A glutamate on a helix of CynR, an HTH-type transcriptional regulator from Burkholderiales, sits directly against the first helix of a 70-residue minibinder. Around it lie several arginines and a patch of leucine, tyrosine and proline. All structures and outcomes here are computed, with each predicted complex scored at its interface, and none is measured.

Target: MRFKLRQMEAFRAVMLTGSMNGAAKLLFVSQPAISRLIAHTEQSLGLQLFERDKGKLTPTPEAHRLFQEVGALFDEALRIDELARDLAERPEGALTLCSSPSLALNFVPPVIAQYLELYPNVRLKYHTTLLADMAHELLGRKAELAVSVLPIDHPNLVVEPLATGEMVCILPQGHPLASRPAVGLAELAECRLILYSRNIPFGQLVAAAFQRANVSWTAAVDIVRAELACALVRVGAGVAIVDQFSVGQQGWPGVVTRPLRESIPLSLSLVRSRFERPSRQVQRFVRLIKEHARASLGTGP

Starting binder: MTEEEKRKRLEYLANIAEIMAEDHGEDAERIAEMMRRGEDIKKVIKEAESIEANDKAFGRYIVRELRKLL

This is the structural model for those sequences.
């Protein structure tokens, strides 16, 4: 291996600090040691990584290109180091979860908060993932459990129904349609509409509902995240259709939530790898999130 | 808080206690049964405060949540 790990480390330190002296301080070695290590690295690779012009150290184009990949390697090394510390420090273990982004706004966080209070010695990691990546996350062990807001069917995944929900309408406080118990798609089509882009599954569901209702519509704003729609509605930019999970039971300040007259159903599911038995920590979380769903949404048949 | 809201919240907490019974045994089960029977909330709090140290996280959680219903 021409580019050894010690050489990569020294090179990375010079790139990050902008100087041989800064790299030496960062790595707790002498500046002459760093300078020799960089010179040796350049000789071994047959590349010039730095130019010394009037005392100024300037990375070459080759150095910038290598730094992207060396940076990625060291990010992964730091993740492995963190894992080793977690294994040493957490006698009750760990739980790594992911969910659809809309579920991270209101639905999942209360369960995580409850879990941490009931099981304070477990390290919990949580991130969002899109439907297209969810199988990779679970089968690659980047997460032990996923909560999905969209249907998923994969031969190597176990999918368990959790709950059902609906798309809802959101309106600025004081909007004429806010006085109604439910709002129709035809009425919304006459407003300035903020909608999910047709390029994403939620946008496709909404477009199909307008088509089934035989209602012509035009979006004034396309969004891909529900919180953007909520922010725009709050300042009076229009009205929107979003998933109920992004709004939550209490809603957003200054925003009124109303059911749609036309049903646009959503389904929530728990997803895991078929090749893994659920850990004790996964089982505990599953029980809590099922009770949360029952209490906040009611069970789907 | 209405009486119906209190009743629903108490049922939820009883279900949480039952879930915890797998880890905390008879203490969590007893607390869940007291809630489902409609025992006075102050009595349930007193019983939950008597739970042993190995169930401390559960006991503290239940006491805090039940106090919100008083």
């Amino acid at each position: 291996m021409r580019f050894k790990l010690r050489q990569m480390e020294a090179f990375r330190a010079v790139m990050l600090t902008g100087s041989m002296n800064g790299a030496a301080k960062l790595l707790f070695v002498s500046q002459p040691a760093i300078s020799r290590l960089i010179a040796h690295t350049e000789q071994s690779l047959g590349l010039q990584l730095f130019e010394r012009d009037k005392g100024k150290l300037t990375p070459t184009p080759e150095a910038h290109r290598l730094f992207q990949e060396v940076g990625a390697l060291f990010d992964e090394a730091l993740r492995i180091d963190e894992l080793a510390r977690d294994l040493a420090e957490r006698p009750e273990g760990a739980l790594t979860l992911c969910s659809s982004p809309s579920l991270a706004l209101n639905f999942v966080p209360p369960v995580i908060a409850q879990y941490l209070e009931l099981y304070p010695n477990v390290r919990l990691k949580y991130h969002t993932t899109l439907l297209a990546d969810m199988a990779h996350e679970l089968l690659g062990r980047k997460a032990e459990l996923a909560v999905s807001v969209l249907p998923i069917d994969h031969p190597n995944l176990v999918v368990e129904p959790l709950a059902t929900g609906e798309m809802v309408c959101i309106l600025p406080q004081g909007h004429p349609l806010a006085s109604r118990p439910a709002v129709g798609l035809a009425e919304l089509a006459e407003c300035r509409l903020i909608l999910y882009s047709r390029n994403i599954p939620f946008g496709q569901l909404v477009a199909a509902a307008f088509q089934r209702a035989n209602v012509s519509w035009t979006a004034a704003v396309d969004i891909v995240r529900a919180e953007l729609a909520c922010a725009l509605v709050r300042v009076g930019a229009g009205v929107a259709i979003v998933d109920q999970f992004s709004v939550g039971q209490q809603g957003w300040p200054g925003v009124v939530t109303r059911p749609l007259r036309e049903s646009i159903p959503l389904s929530l599911s728990l997803v895991r790898s078929r090749f893994e038995r659920p850990s004790r920590q996964v089982q505990r979380f599953v029980r809590l999130i099922k009770e949360h769903a029952r209490a906040s949404l009611g069970t789907g048949p | 808080m209405t009486e119906e809201e209190k009743r629903k919240r108490l049922e939820y907490l009883a279900n949480i206690a039952e879930i915890m019974a797998e880890d905390h045994g008879e203490d969590a089960e007893r607390i869940a049964e007291m809630m489902r029977r409609g025992e006075d909330i102050k009595k349930v709090i007193k019983e939950a405060e008597s739970i042993e140290a190995n169930d401390k996280a559960f006991g503290r959680y239940i006491v805090r949540e039940l106090r919100k219903l008083l």

Residues numbered above 100, including that glutamate, Glu291, belong to the target, and the rest belong to the binder. Each trial modifies the best design so far and is compared with it.

## Trial 1: positions 16, 19 and 23

The swaps are Ile16 to Tyr, Ile19 to Glu and Asp23 to Trp. Ile16 rests against Glu291, and Ile19 against Arg287 and Leu288. Asp23 hydrogen-bonds to Tyr119 and forms salt bridges with Arg280 and Arg284. The variant scores below the starting design. It cannot be docked reliably, and the loss of the aspartate's charge is one possible cause.

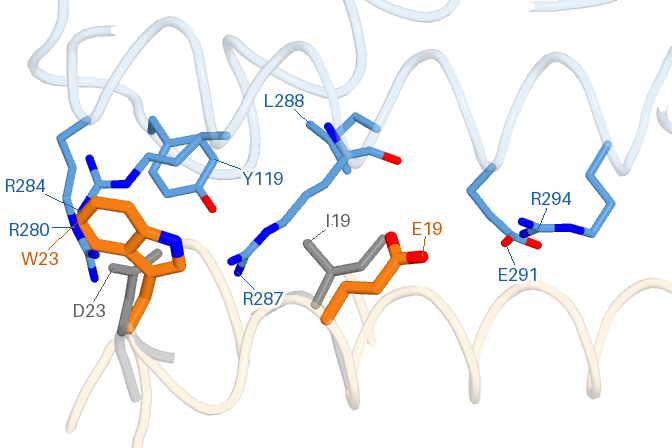
Asp23 to Trp and Ile19 to Glu, overlaid on the earlier pose, with old side chains gray, new ones orange and target residues, including Tyr119, Arg284 and Arg287, blue. In every panel, a dashed line is a polar contact in that particular model; the text goes by what most predictions agree on, which may be fewer bonds.

## Trial 2: position 12

Tyr12 to Asn replaces a ring that hydrogen-bonds to Gln114 and lies against Glu291 and Ala295. The swap is predicted to be harmless but offers no gain, so Tyr12 stays. Asn12 hydrogen-bonds to Glu291, which may offset the lost contacts.

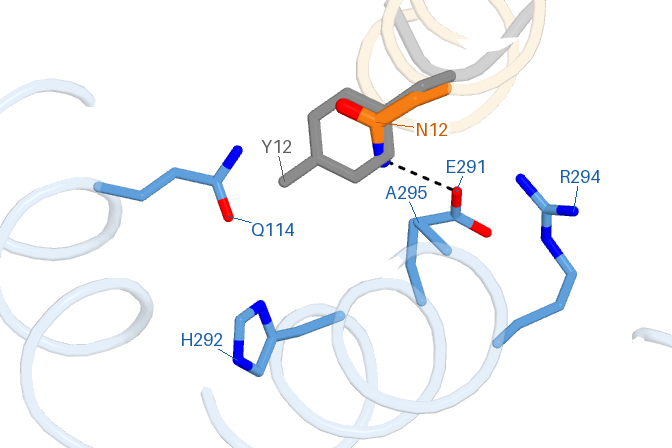
Tyr12 to Asn beside Gln114, Glu291 and Ala295.

## Trial 3: positions 16, 46 and 61

Ile16 to Leu, Lys46 to Glu and Tyr61 to Trp come together. Ile16 touches Glu291, Lys46 has no lasting target contact, and Tyr61 lies across Gln114, Glu117 and Leu118, hydrogen-bonding to the first. Predicted affinity falls. No dependable pose emerges, perhaps because tryptophan is bulkier and lacks the hydroxyl, though its effect is not isolated.

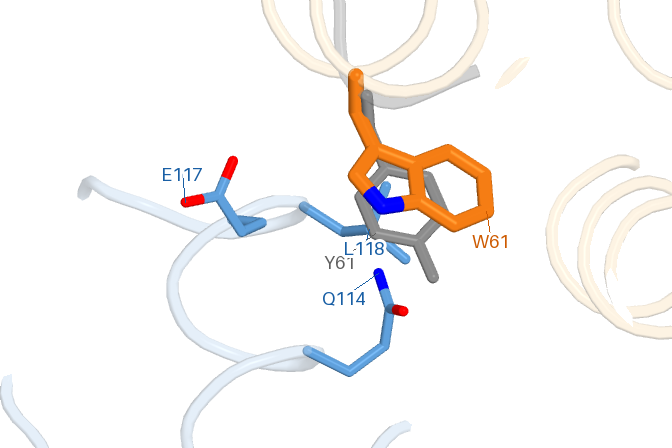
Tyr61 to Trp near Gln114, Glu117 and Leu118.

## Trial 4: position 12

Tyr12 to His puts a smaller ring where tyrosine meets Gln114, Glu291 and Ala295. The score is essentially unchanged, and the starting design stands. His12 keeps the packing and moves the hydrogen bond from Gln114 to Glu291, apparently an even trade.

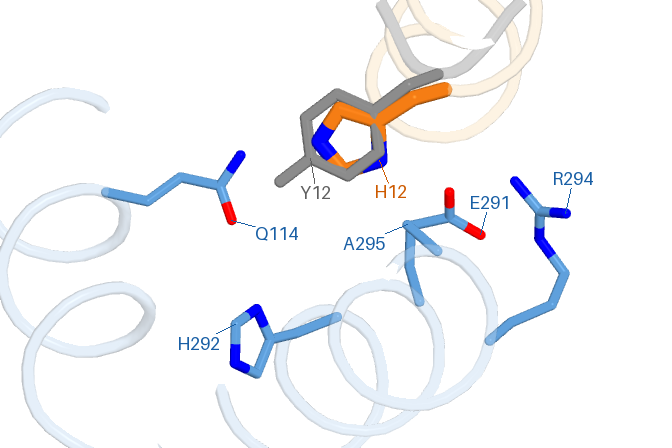
Tyr12 to His with Gln114, Glu291 and Ala295.

## Trial 5: position 35

Met35 to Ile alters a second-helix residue that makes no stable contact with the target. The variant is superior by the score and is carried forward. Ile35 makes none either, so contacts do not explain the gain.

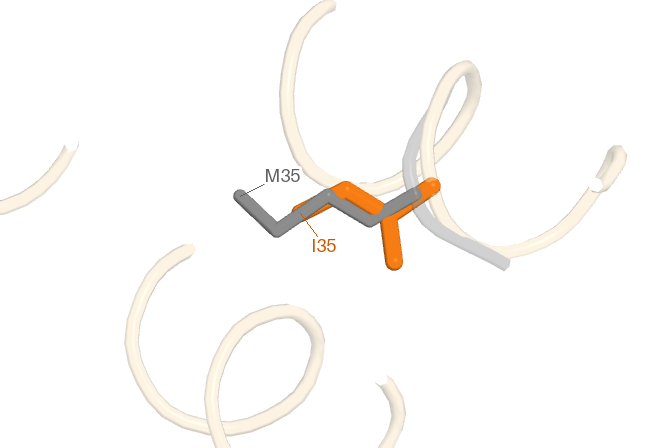
Met35 to Ile, with no target residue close enough to draw.

## Trial 6: position 12

Tyr12 to His, now alongside Ile35, again replaces the tyrosine contacting Gln114, Glu291 and Ala295. Predicted affinity rises, and the swap is kept. His12 hydrogen-bonds to Glu291 and leans on it and Ala295, while neighbouring Glu11 gains a salt bridge to Arg294. That bridge may account for the difference from trial 4.

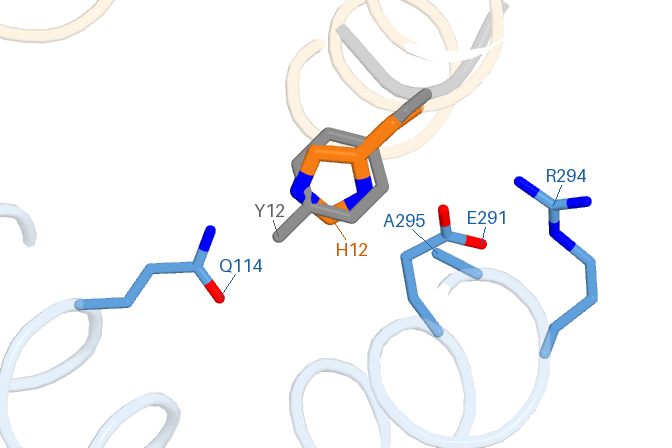
Tyr12 to His facing Glu291, Arg294 and Ala295.

## Trial 7: position 20

Met20 to Gln changes the side chain nestled against Leu118 and Tyr119. The swap is expected to hurt. Gln20 hydrogen-bonds to Tyr119 but gives up the packing, while Asp23 loses its own bond to Tyr119 and Ala57 leaves Leu118. A polar amide probably covers this hydrophobic patch poorly.

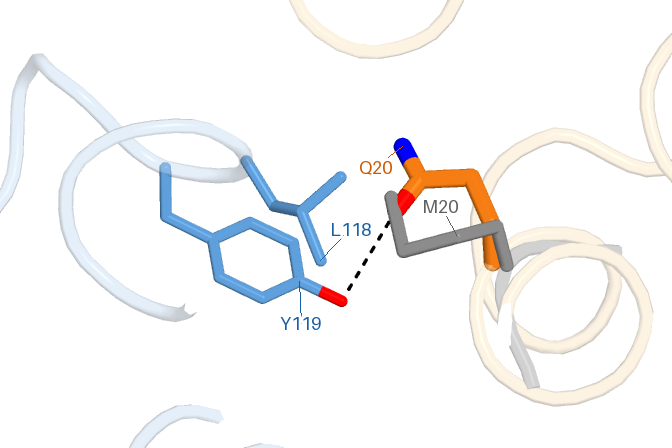
Met20 to Gln beside Leu118 and Tyr119.

## Trial 8: positions 20, 37 and 51

Met20 to Gln is combined with Arg37 to Asn and Ile51 to Val. Of the old residues, only Met20 steadily touches the target, at Leu118 and Tyr119. The combination is inferior by the score. Gln20 again displaces Asp23 as the hydrogen-bond partner of Tyr119, and the other swaps, still off the interface, evidently do not make up for it.

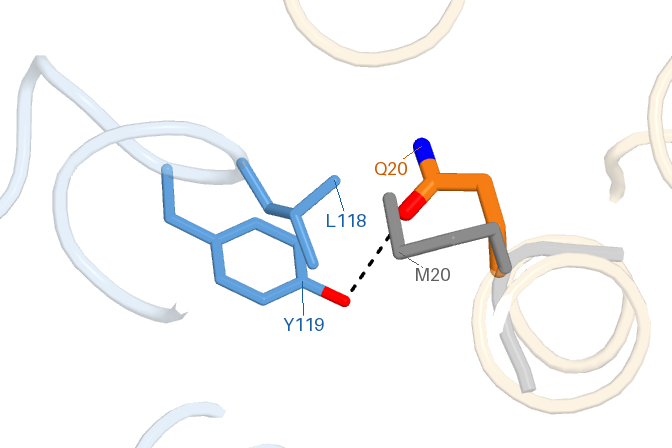
Met20 to Gln with Leu118 and Tyr119.

## Trial 9: positions 23, 57 and 64

This trial makes Asp23 to Ser, Ala57 to Tyr and Arg64 to Gln. Asp23 engages Tyr119, Arg280 and Arg284, Ala57 abuts Leu118 and Pro120, and Arg64 pairs with Glu117. Predicted affinity falls steeply, and the binder's placement becomes uncertain. Removing both charges and crowding the alanine's space could each contribute.

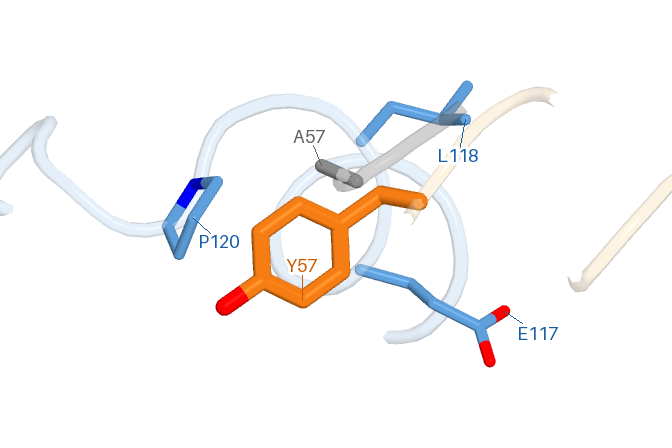
Ala57 to Tyr near Glu117, Leu118 and Pro120.

## Trial 10: positions 11, 12 and 16

Glu11 to Ala, His12 to Asn and Ile16 to Leu all fall on the first helix. Glu11 pairs with Arg294, His12 meets Glu291 and Ala295, and Ile16 now just grazes Gln114, Leu118, Leu288 and Glu291. The variant scores far below the best design so far and yields no trustworthy complex. Since Asn12 is tolerated in trial 2, the lost bridge or the leucine's shape seems the likelier cause.

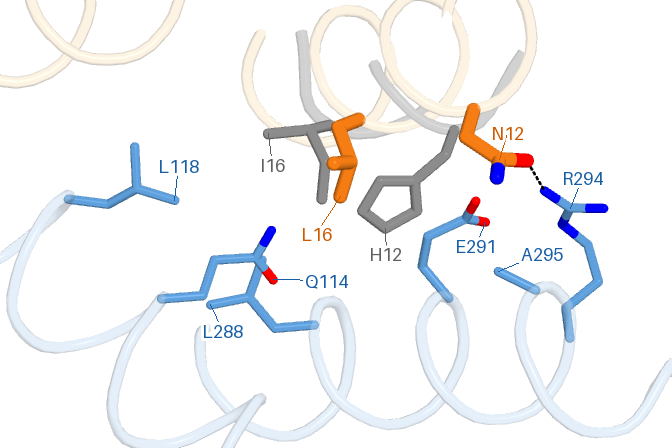
His12 to Asn and Ile16 to Leu near Gln114, Leu288 and Glu291.

## Trial 11: positions 29, 53 and 55

Glu29 to Leu, Ala53 to Lys and Asp55 to Ser affect the second helix, the third helix and a loop, all without persistent target contact. The set is predicted to be helpful and is retained. The new residues also stay off the interface, although Ile19 now reaches Glu291. Any benefit is presumably indirect and cannot be assigned to one swap.

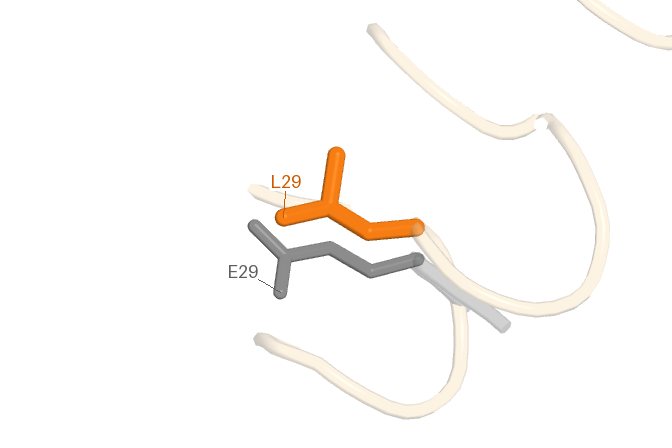
Glu29 to Leu, with no target residue within drawing range.

## Trial 12: position 16

Ile16 to Ser shortens a side chain that only brushes Gln114, Leu118, Leu288 and Glu291. It is predicted to be very harmful. Ser16 hydrogen-bonds to Gln114 and Asp23 settles against Tyr119, but Met20 parts from Tyr119, Glu22 from Arg287 and Ala57 from Leu118. Despite its light contacts, isoleucine seems to supply bulk that keeps its neighbours seated.

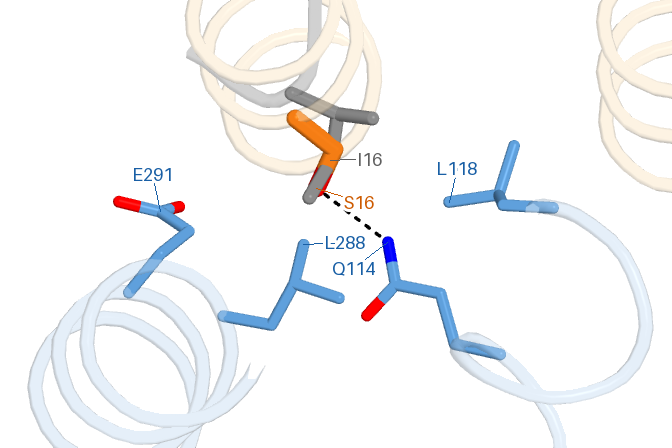
Ile16 to Ser among Gln114, Leu118, Leu288 and Glu291.

## Trial 13: positions 22, 23 and 24

The swaps are Glu22 to Asp, Asp23 to Pro and His24 to Phe. Glu22 lies along Arg287, Asp23 holds Tyr119, Arg280 and Arg284, and His24 has no regular target partner. The result is far inferior by the score, with no reliable pose. Proline cannot form the salt bridges and may also distort the helix.

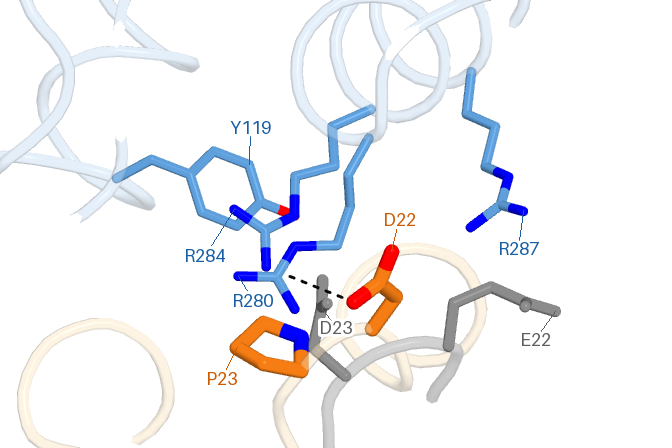
Glu22 to Asp and Asp23 to Pro beside Tyr119, Arg280, Arg284 and Arg287.

## Trial 14: positions 12, 23 and 61

His12 to Tyr, Asp23 to Phe and Tyr61 to Trp replace the hydrogen-bond partners of Glu291, Tyr119 and Gln114, respectively. Together they are expected to hurt greatly. The prediction finds no convincing arrangement, plausibly in part because phenylalanine leaves Arg280 and Arg284 without their countercharge.

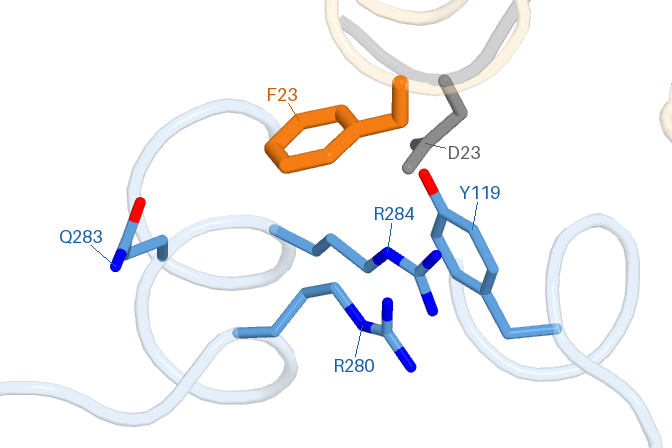
Asp23 to Phe near Tyr119, Arg280 and Arg284.

## Trial 15: positions 56, 60 and 64

Lys56 to Pro, Arg60 to Lys and Arg64 to Lys lie on the fourth helix. Of these, only Arg64 consistently reaches the target, through a salt bridge to Glu117. The variant scores above the best design so far and replaces it. Lys64 preserves the bridge, while Glu65 comes near the like-charged Glu117, so the contacts leave the gain unexplained. Proline might steady the start of the helix.

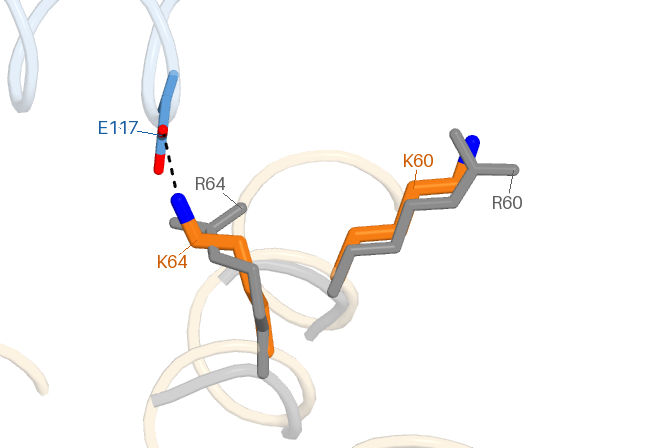
Arg64 to Lys and Arg60 to Lys with Glu117.

## Trial 16: position 20

Met20 to Trp enlarges the residue covering Leu118 and Tyr119. Predicted affinity falls sharply. Trp20 touches both, and contacts form between His12 and Gln114, Ile19 and Leu288, and Glu22 and Arg287. However, Ile16 and Ile19 leave Glu291, and Asp23 loses its hydrogen bond to Tyr119. The large ring probably shifts the whole helix.

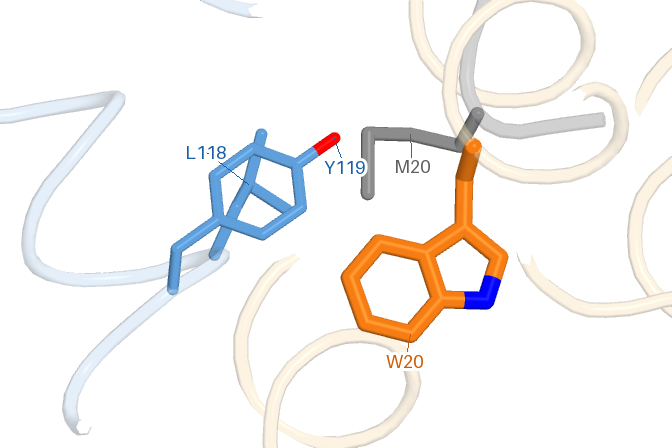
Met20 to Trp against Leu118 and Tyr119.

## Trial 17: position 12

His12 to Phe exchanges the ring that touches Ala295 and hydrogen-bonds to Glu291. The swap is predicted to be harmful. Phe12 rests on Glu291, His292 and Ala295, but unlike tyrosine, asparagine and histidine it has no side-chain hydrogen bond to offer, which likely explains the drop.

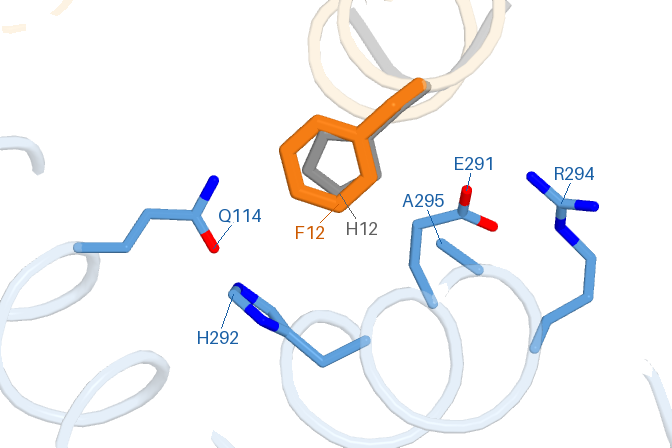
His12 to Phe beside Glu291, His292 and Ala295.

## What the predictions favor

The best design overall comes from trial 15 and scores far above the start, with a confidently predicted interface. It carries Tyr12 to His, Glu29 to Leu, Met35 to Ile, Ala53 to Lys, Asp55 to Ser, Lys56 to Pro, Arg60 to Lys and Arg64 to Lys.

Final binder: MTEEEKRKRLEHLANIAEIMAEDHGEDALRIAEMIRRGEDIKKVIKEAESIEKNSPAFGKYIVKELRKLL

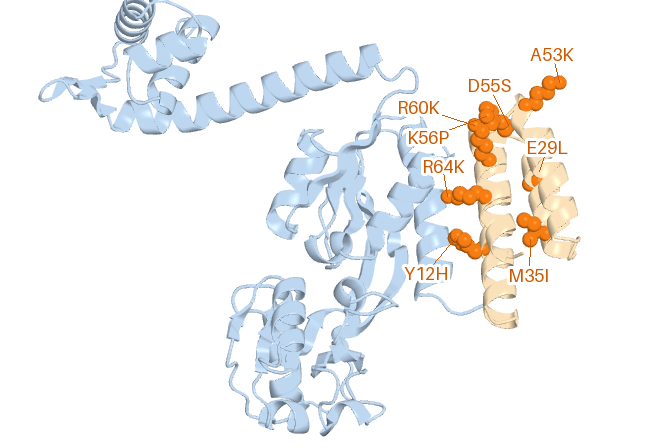
The final complex, with the target pale blue, the binder pale orange and side chains that differ from the start as orange spheres.

The binder's first helix carries most of the interface. The predictions favor hydrogen-bond donors facing Glu291, as His12 and Asn15 provide, and acids facing the arginines, with Glu11 at Arg294 and Asp23 at Arg280 and Arg284. Between them they favor medium-sized hydrophobic residues: Ile16, Ile19 and, over Leu118 and Tyr119, Met20. The fourth helix adds a small Ala57, an aromatic Tyr61 and a positive charge at 64 for Glu117. Swaps away from the interface can also raise predicted affinity.

The predictions disfavor a purely nonpolar ring at 12, a small polar residue at 16, and a polar or oversized one at 20. Every variant lacking Asp23 or Tyr61 also scores lower, although those positions, like 11, 19, 57 and 64, change only in combination, and Asn15 is never varied.